User: The target is a bacterial tail fiber protein.

Target sequence: MSEPFIGQIILFGGNFAIRNFAQCDGQLLPISQNTALFSILGTMYGGDGRTTFALPDLRGRSPLHYGTGPGLPNYALGQRGGGGAVAAATEPDAPRLPNYLALNYQIALMGIFPSRN

Starting minibinder sequence: SFEDGEFIKEIRVSDTITINAYEQEDGSIGLVARRNGAPLTADDIKDILDELYDRYPDWQLFLRKDPDDPSVIYITPRGENLAEQLQ

Predicted structure:
Amino acid sequence: MSEPFIGQIILFGGNFAIRNFAQCDGQLLPISQNTALFSILGTMYGGDGRTTFALPDLRGRSPLHYGTGPGLPNYALGQRGGGGAVAAATEPDAPRLPNYLALNYQIALMGIFPSRN
Amino acid sequence: SFEDGEFIKEIRVSDTITINAYEQEDGSIGLVARRNGAPLTADDIKDILDELYDRYPDWQLFLRKDPDDPSVIYITPRGENLAEQLQ
Repeated sequence: MSEPFIGQIILFGGNFAIRNFAQCDGQLLPISQNTALFSILGTMYGGDGRTTFALPDLRGRSPLHYGTGPGLPNYALGQRGGGGAVAAATEPDAPRLPNYLALNYQIALMGIFPSRN
Repeated sequence: SFEDGEFIKEIRVSDTITINAYEQEDGSIGLVARRNGAPLTADDIKDILDELYDRYPDWQLFLRKDPDDPSVIYITPRGENLAEQLQ
């Protein structure tokens, strides 16, 4: 089985968007032609919620599971943070990155509609 | 910038809104929609999208706002034979 769930995010080793996927580059999409994906994402990543909504923007960002873990801060779905958000106020230092390898994050625009339990 | 590409055509959406189409070096199409003298509203964006879908119903559209100019939105269509369809 190779059909994705709508809204599924995958890692891809190539430099292009797979059919029925888009790279997670924070693009805006028209709601009228992406109603299923909009019902899943809403405007948690941006957009006006009337005509457009946004995809996640993972360029230069590591994903983090949302919620409140024991002894940890709360992280809201769609929240952006880390060195850039705090540092932009006073400290323009480039963040110190761990060793990394950039990959192509993509989100499915079409596929199986995910059912809630 | 999309405007560095080869200009193909202008699409007039209204008295104040136009879409300029450019072909990029890699053969892709970039669209620049602009409202003269004012920021784009959600209703303006709907009008822009309606115009594009009326002309090119098979196109899938991806939009990006200009980070500094609220009167401009960039549109990247996905589809087959984009440049040919613009002709």

All structures and binding effects here are predicted, not measured.

What happens when the binder takes Thr16Asp and Glu23Leu together?

Model: Thr16 sits in a loop and Glu23 in strand 2, and neither makes steady contact with the target. Predicted affinity increases, so this design becomes the baseline and both substitutions carry forward. The new residues make no steady contact either, so the interface does not explain the gain, and neither can be credited alone.

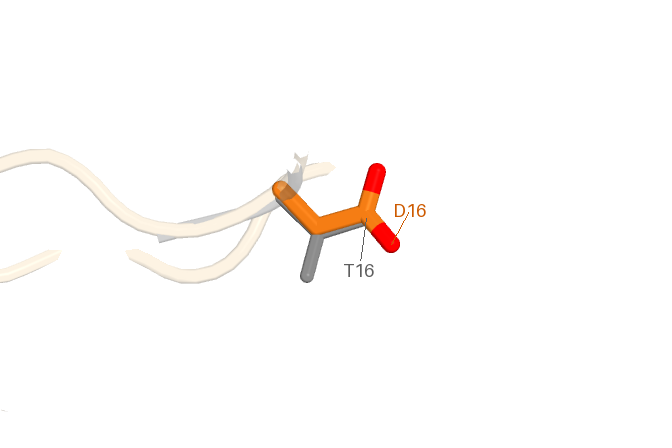
Thr16Asp, with the old side chain gray and the new one orange; target residues, blue in these close-ups, are too distant to appear here. In every panel, a dashed line is a polar contact in that particular model; the text follows the consensus of the predictions, so the two can differ.

User: What does Arg64Ala do?

Model: The binder's Arg64, in strand 4, forms a salt bridge with target Asp25 and hydrogen-bonds to its backbone. It also rests against target Gln27, near the positively charged Arg59. Alanine is expected to reduce affinity greatly, and no reliable bound arrangement emerges. A methyl group probably cannot replace arginine's reach, charge and hydrogen bonding.

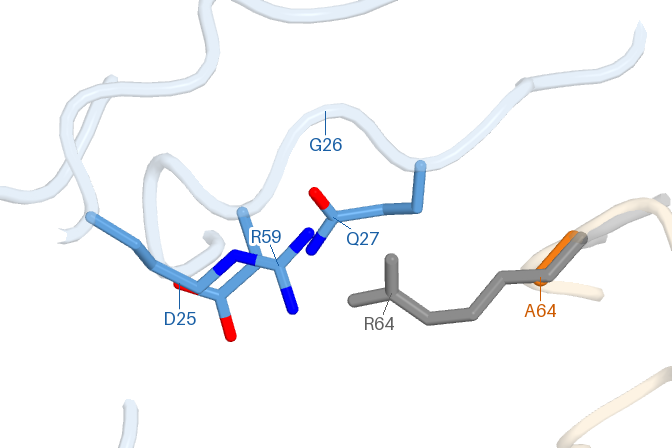
Arg64Ala overlaid on the baseline pose, beside target Asp25, Gly26, Gln27 and Arg59.

User: And Leu63Phe, next door?

Model: Binder Leu63 makes a backbone-to-backbone hydrogen bond with target Leu28 and nestles against Leu28 and Pro30. The design scores far below the baseline. It has no dependable placement on the target, perhaps because the larger, rigid ring keeps the backbones from pairing.

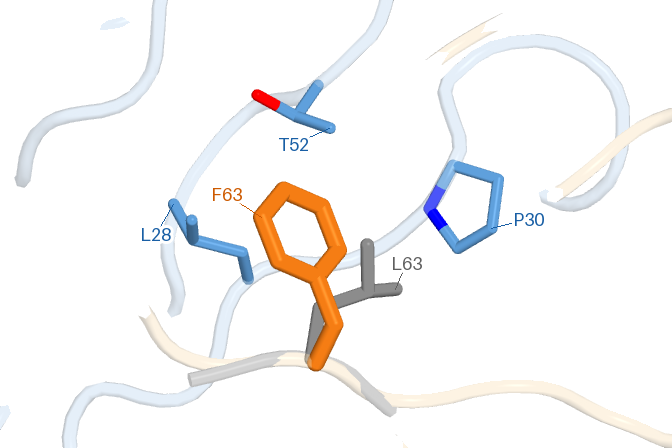
Leu63Phe superimposed on the baseline pose, with target Leu28, Pro30 and Thr52.

User: How about Leu49Lys with Phe62Tyr?

Model: Leu49, in the binder's helix 1, touches target Pro30. Phe62, in strand 4, lies against target Ala22, Gln27, Leu29 and Leu109. The pair is predicted to impair binding severely, leaving no credible complex. Both substitutions bring polar groups to largely nonpolar contacts, so either or both could be responsible.

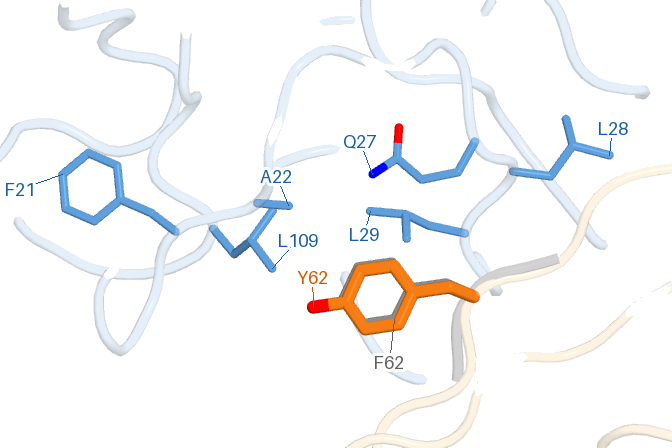
Phe62Tyr overlaid on the baseline pose, among target Phe21, Ala22, Gln27, Leu28, Leu29 and Leu109.

User: What about Leu49Ile?

Model: This replaces the same binder leucine that meets target Pro30. Predicted affinity decreases sharply. The binder adopts a different pose, with Ile49 against target Phe113. Isoleucine is similarly hydrophobic but branches closer to the backbone, which suggests that the original fit depends on side-chain shape.

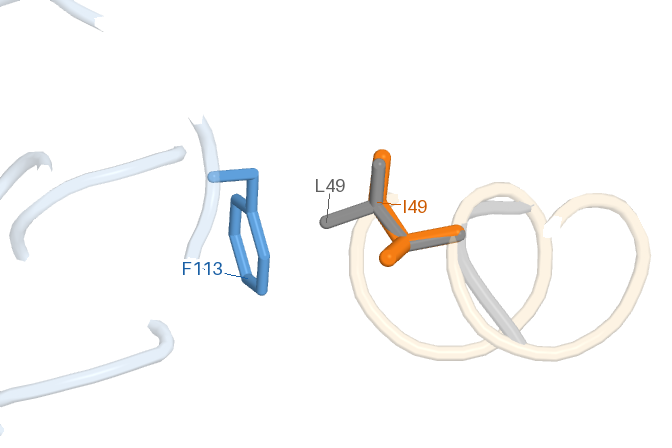
Leu49Ile near target Phe113, with the baseline binder superimposed on the new pose.

User: How does Phe62Leu fare?

Model: The binder's Phe62 ring covers target Ala22, Gln27, Leu29 and Leu109. With leucine, the design is a much poorer predicted binder. Leu62 still reaches Gln27 and Leu29 but misses Ala22 and Leu109, and binder Arg64 loses its hydrogen bond to the backbone of target Asp25. The smaller side chain seems to underfill this patch and disturb its neighbor.

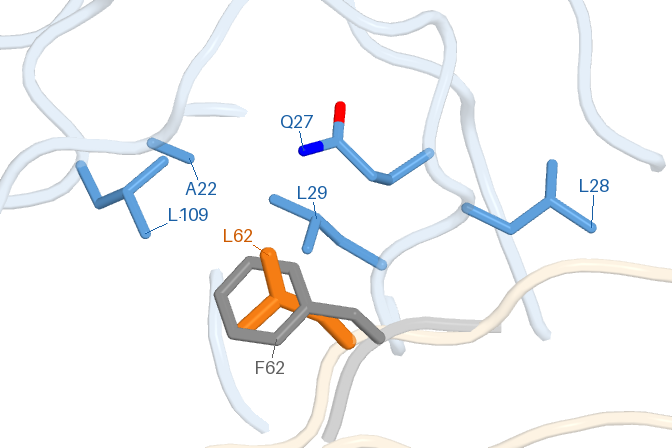
Phe62Leu with target Ala22, Gln27, Leu28, Leu29 and Leu109.

User: And Phe62Tyr by itself?

Model: This adds a hydroxyl to the ring lying on that same target patch. The design scores far below the baseline. Tyr62 keeps the ring's contacts, and binder Tyr53 gains one with target Pro30. However, binder Arg64 loses its salt bridge to target Asp25, and binder Arg78 its hydrogen bond to the backbone of target Phe21. Accommodating the hydroxyl may shift the binder enough to break these links. Tyrosine could therefore account for the earlier loss alongside Leu49Lys, whose own effect remains unknown.

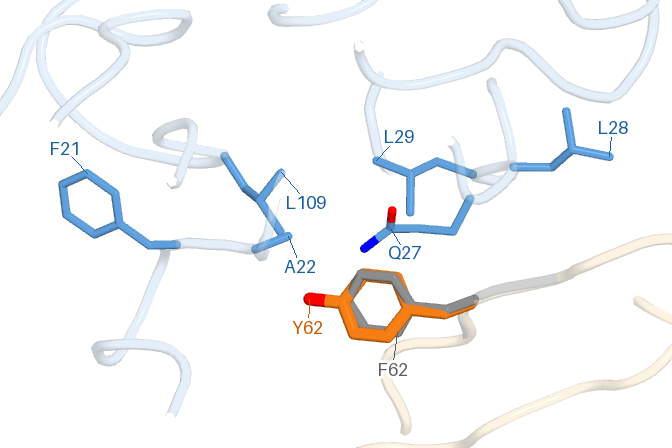
Phe62Tyr among target Phe21, Ala22, Gln27, Leu28, Leu29 and Leu109.

User: What is the effect of Arg64His?

Model: The binder's arginine engages target Asp25 through both charge and hydrogen bonding, and leans on Gln27. Histidine is predicted to impair binding greatly. It retains only the Gln27 contact, probably because it is shorter and mostly uncharged at neutral pH.

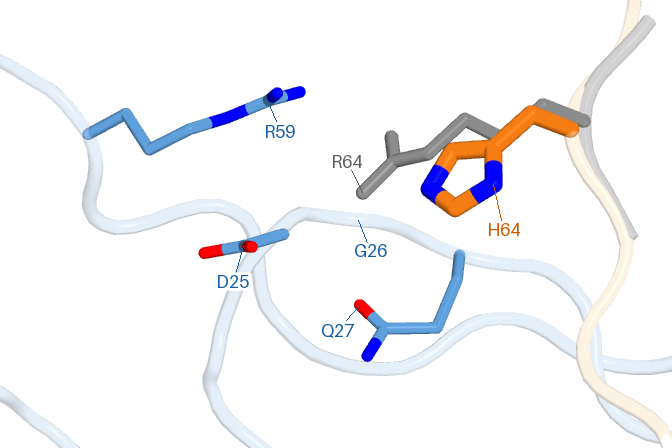
Arg64His beside target Asp25, Gly26, Gln27 and Arg59.

User: Suppose Arg64Ile comes with Arg78Asp?

Model: Binder Arg64 contacts target Asp25 and Gln27, while Arg78, in the binder's strand 5, hydrogen-bonds to the backbone of target Phe21. Predicted affinity decreases. Neither replacement holds a steady target contact, although binder Gln60 now touches target Leu109. Losing the arginines' polar interactions is the likely cause, but their shares cannot be separated.

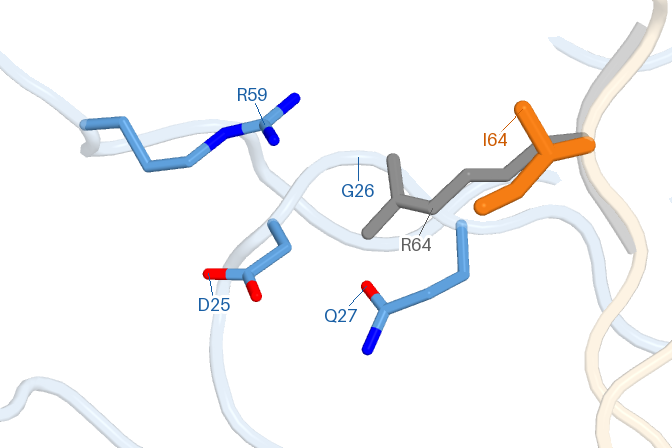
Arg64Ile with target Asp25, Gly26, Gln27 and Arg59.

User: What about Arg64Leu alone?

Model: Again this replaces the binder's partner for target Asp25 and Gln27. The result is a far poorer predicted binder, with no trustworthy docked structure. Leucine offers nonpolar bulk but cannot form a salt bridge, which supports the inference that this position needs a long, positive side chain.

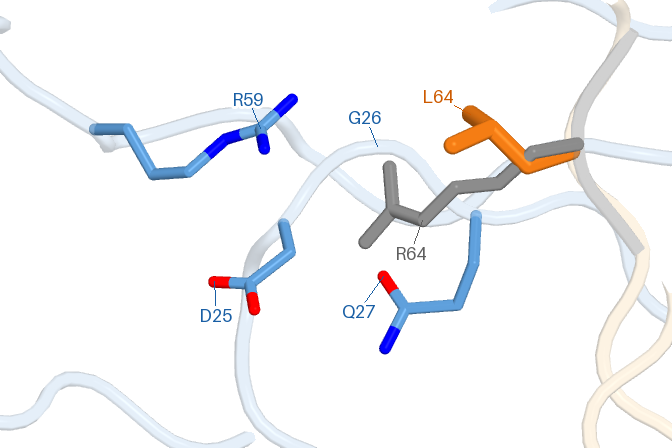
Arg64Leu overlaid on the baseline pose, near target Asp25, Gly26, Gln27 and Arg59.

User: What does Lys65Trp do?

Model: Lys65, in the binder's strand 4, lies against target Leu28. Tryptophan is expected to reduce affinity sharply, and the binder's placement becomes uncertain. Lysine's flexible carbon chain can touch a leucine while leaving its charge in water, an arrangement that a bulky indole may be unable to copy.

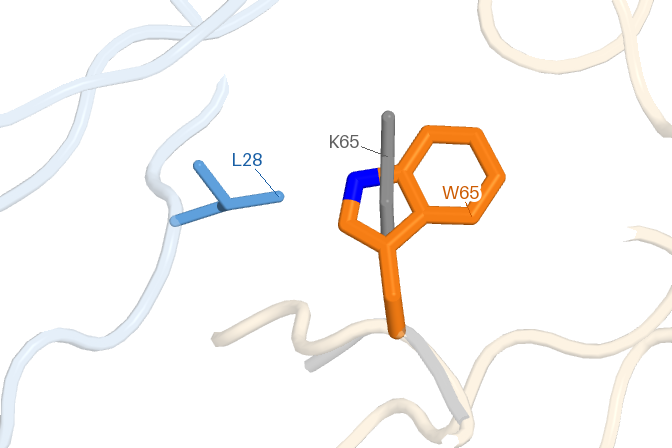
Lys65Trp superimposed on the baseline pose, next to target Leu28.

User: And Gln85Arg?

Model: Gln85, in the binder's helix 2, has no steady contact with the target. This design scores far below the baseline. Arg85 has none either, while binder Arg64 loses touch with target Gln27. That indirect change does not readily explain so large a drop.

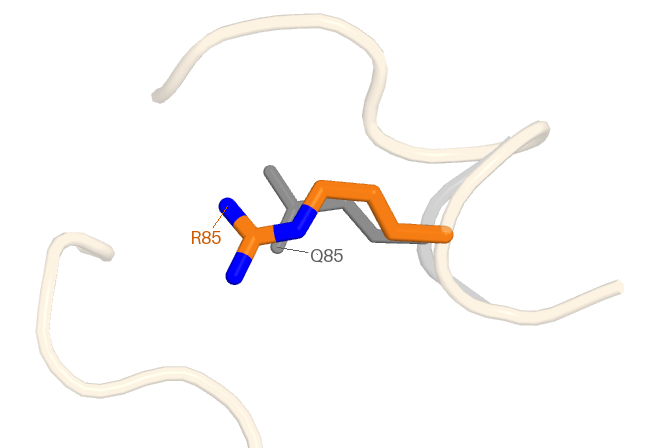
Gln85Arg, with no target residue close enough to be drawn.

User: How does Leu63Asn compare?

Model: Binder Leu63 pairs its backbone with target Leu28 and fits against Leu28 and Pro30. Predicted affinity decreases steeply, and no convincing complex forms. Asparagine is roughly leucine's size but polar. Taken with the phenylalanine result, this suggests that the site needs both hydrophobicity and a particular shape.

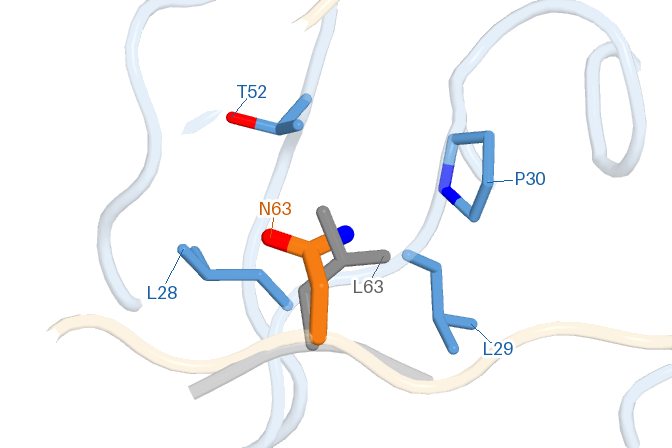
Leu63Asn overlaid on the baseline pose, with target Leu28, Leu29, Pro30 and Thr52.

User: What happens with Ala42Thr and Trp59Ala?

Model: Binder Ala42, in helix 1, has a backbone hydrogen bond to target Thr51, and binder Trp59, in a loop, has one to target Gln33. Predicted affinity is essentially unchanged, so neither substitution is kept. Both bonds disappear, but Thr42 hydrogen-bonds to target Asp48 and touches Arg50, and binder Tyr53 gains contact with target Pro30. The gains and losses may roughly cancel.

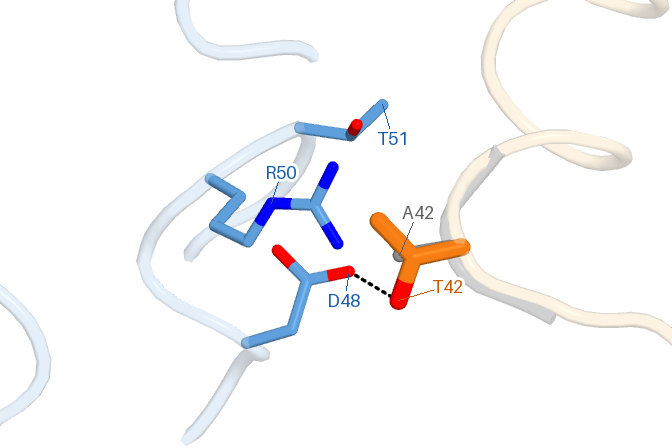
Ala42Thr beside target Asp48, Arg50 and Thr51.

User: What about Ala42Glu?

Model: This replaces the same binder alanine, with its backbone bond to target Thr51. The substitution is predicted to improve binding and joins the baseline. Glu42 gives up that bond and rests against target Asp48, bringing negative charges close together. Added surface contact may help, but like charges normally repel, so the contacts do not adequately explain the gain.

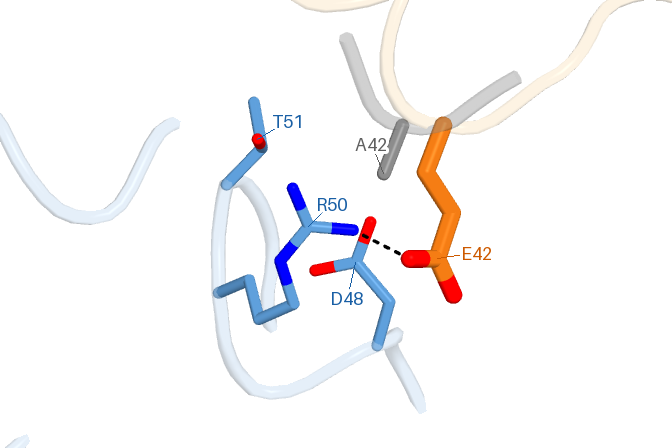
Ala42Glu beside target Asp48, Arg50 and Thr51.

User: How does Tyr53Met fare?

Model: In the current baseline, Tyr53 of the binder's helix 1 touches target Pro30 and Gln33. Methionine is expected to enhance affinity, and this design becomes the baseline. Met53 keeps those contacts, while binder Lys46 now meets target Thr51 and binder Leu61 meets target Pro30. A slimmer, more flexible side chain may let the surrounding helix and strand settle closer to the target.

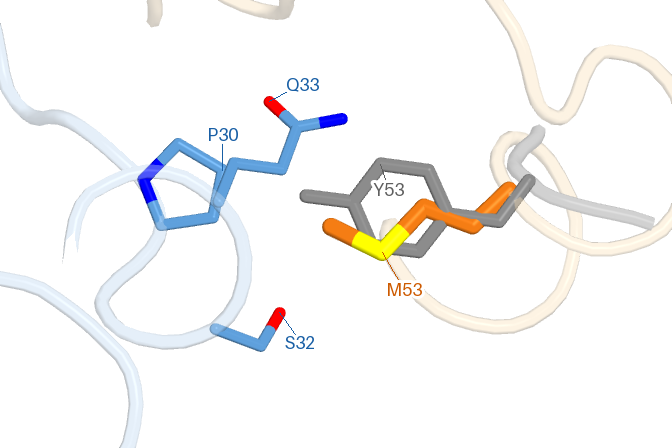
Tyr53Met with target Pro30, Ser32 and Gln33.

User: What do Leu63His and Arg64Ser do together?

Model: Binder Leu63 supplies the backbone pairing with target Leu28 and the fit against Leu28 and Pro30. Binder Arg64 forms the salt bridge to target Asp25 and touches Gln27. The design is a much poorer predicted binder and cannot be placed reliably. It probably sacrifices both nonpolar packing and charge pairing, consistent with earlier substitutions at each position, though neither change is isolated here.

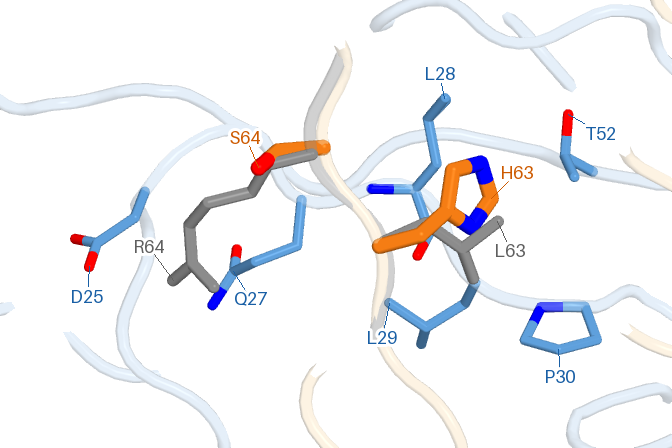
Leu63His and Arg64Ser overlaid on the baseline pose, with target Asp25, Gln27, Leu28, Leu29, Pro30 and Thr52.

User: And Lys46Thr with Lys65Ile?

Model: Binder Lys46, in helix 1, touches target Thr51, and binder Lys65 touches target Leu28. Predicted affinity decreases greatly, with no well-defined bound pose. Both replacements are shorter, uncharged and branched near the backbone, so lost reach or charge may matter, but the effect cannot be assigned to either one.

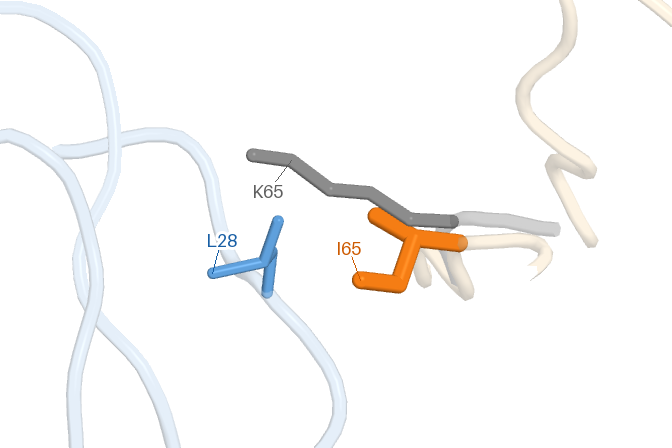
Lys65Ile superimposed on the baseline pose, next to target Leu28.

User: Which design is best overall?

Model: The one carrying Thr16Asp, Glu23Leu, Ala42Glu and Tyr53Met. It is a far better predicted binder than the starting design, and its interface is modelled with confidence.

Final sequence: SFEDGEFIKEIRVSDDITINAYLQEDGSIGLVARRNGAPLTEDDIKDILDELMDRYPDWQLFLRKDPDDPSVIYITPRGENLAEQLQ

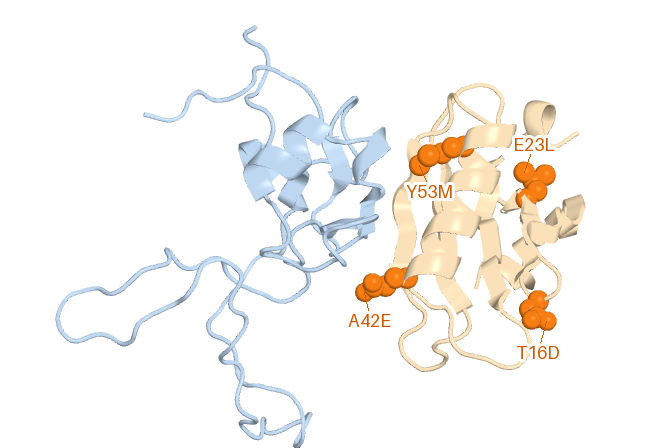
The whole final complex, with the target pale blue, the binder pale orange and the side chains that differ from the start as orange spheres.

User: What does this target want from a binder?

Model: The predictions favor an interface built on the binder's strand 4, paired through its backbone with target Leu28. Binder position 62 suits phenylalanine, a broad ring without a hydroxyl, against target Gln27, Leu29 and Leu109. Position 63 suits leucine against target Leu28 and Pro30, and position 64 suits arginine, long and positive enough to pair with target Asp25. At position 65, flexible lysine is favored beside target Leu28.

The binder's helix 1 adds support, with leucine at 49 and methionine at 53 against target Pro30. Glutamate at 42 is favored for unclear reasons, as is the binder pair Asp16 and Leu23. The best design also has binder Lys46 against target Thr51, backbone hydrogen bonds from binder Trp59 and Leu61 to target Gln33, and binder Arg78 bonded to the backbone of target Phe21, though none of these is tested alone.

The predictions argue against shrinking or hydroxylating the ring at binder position 62, putting aromatic or polar residues at 63, removing the charge at 64, or placing tryptophan at 65. Even the conservative Leu49Ile and the noncontacting Gln85Arg carry large predicted costs, so neither chemical similarity nor a lack of target contact makes a substitution safe.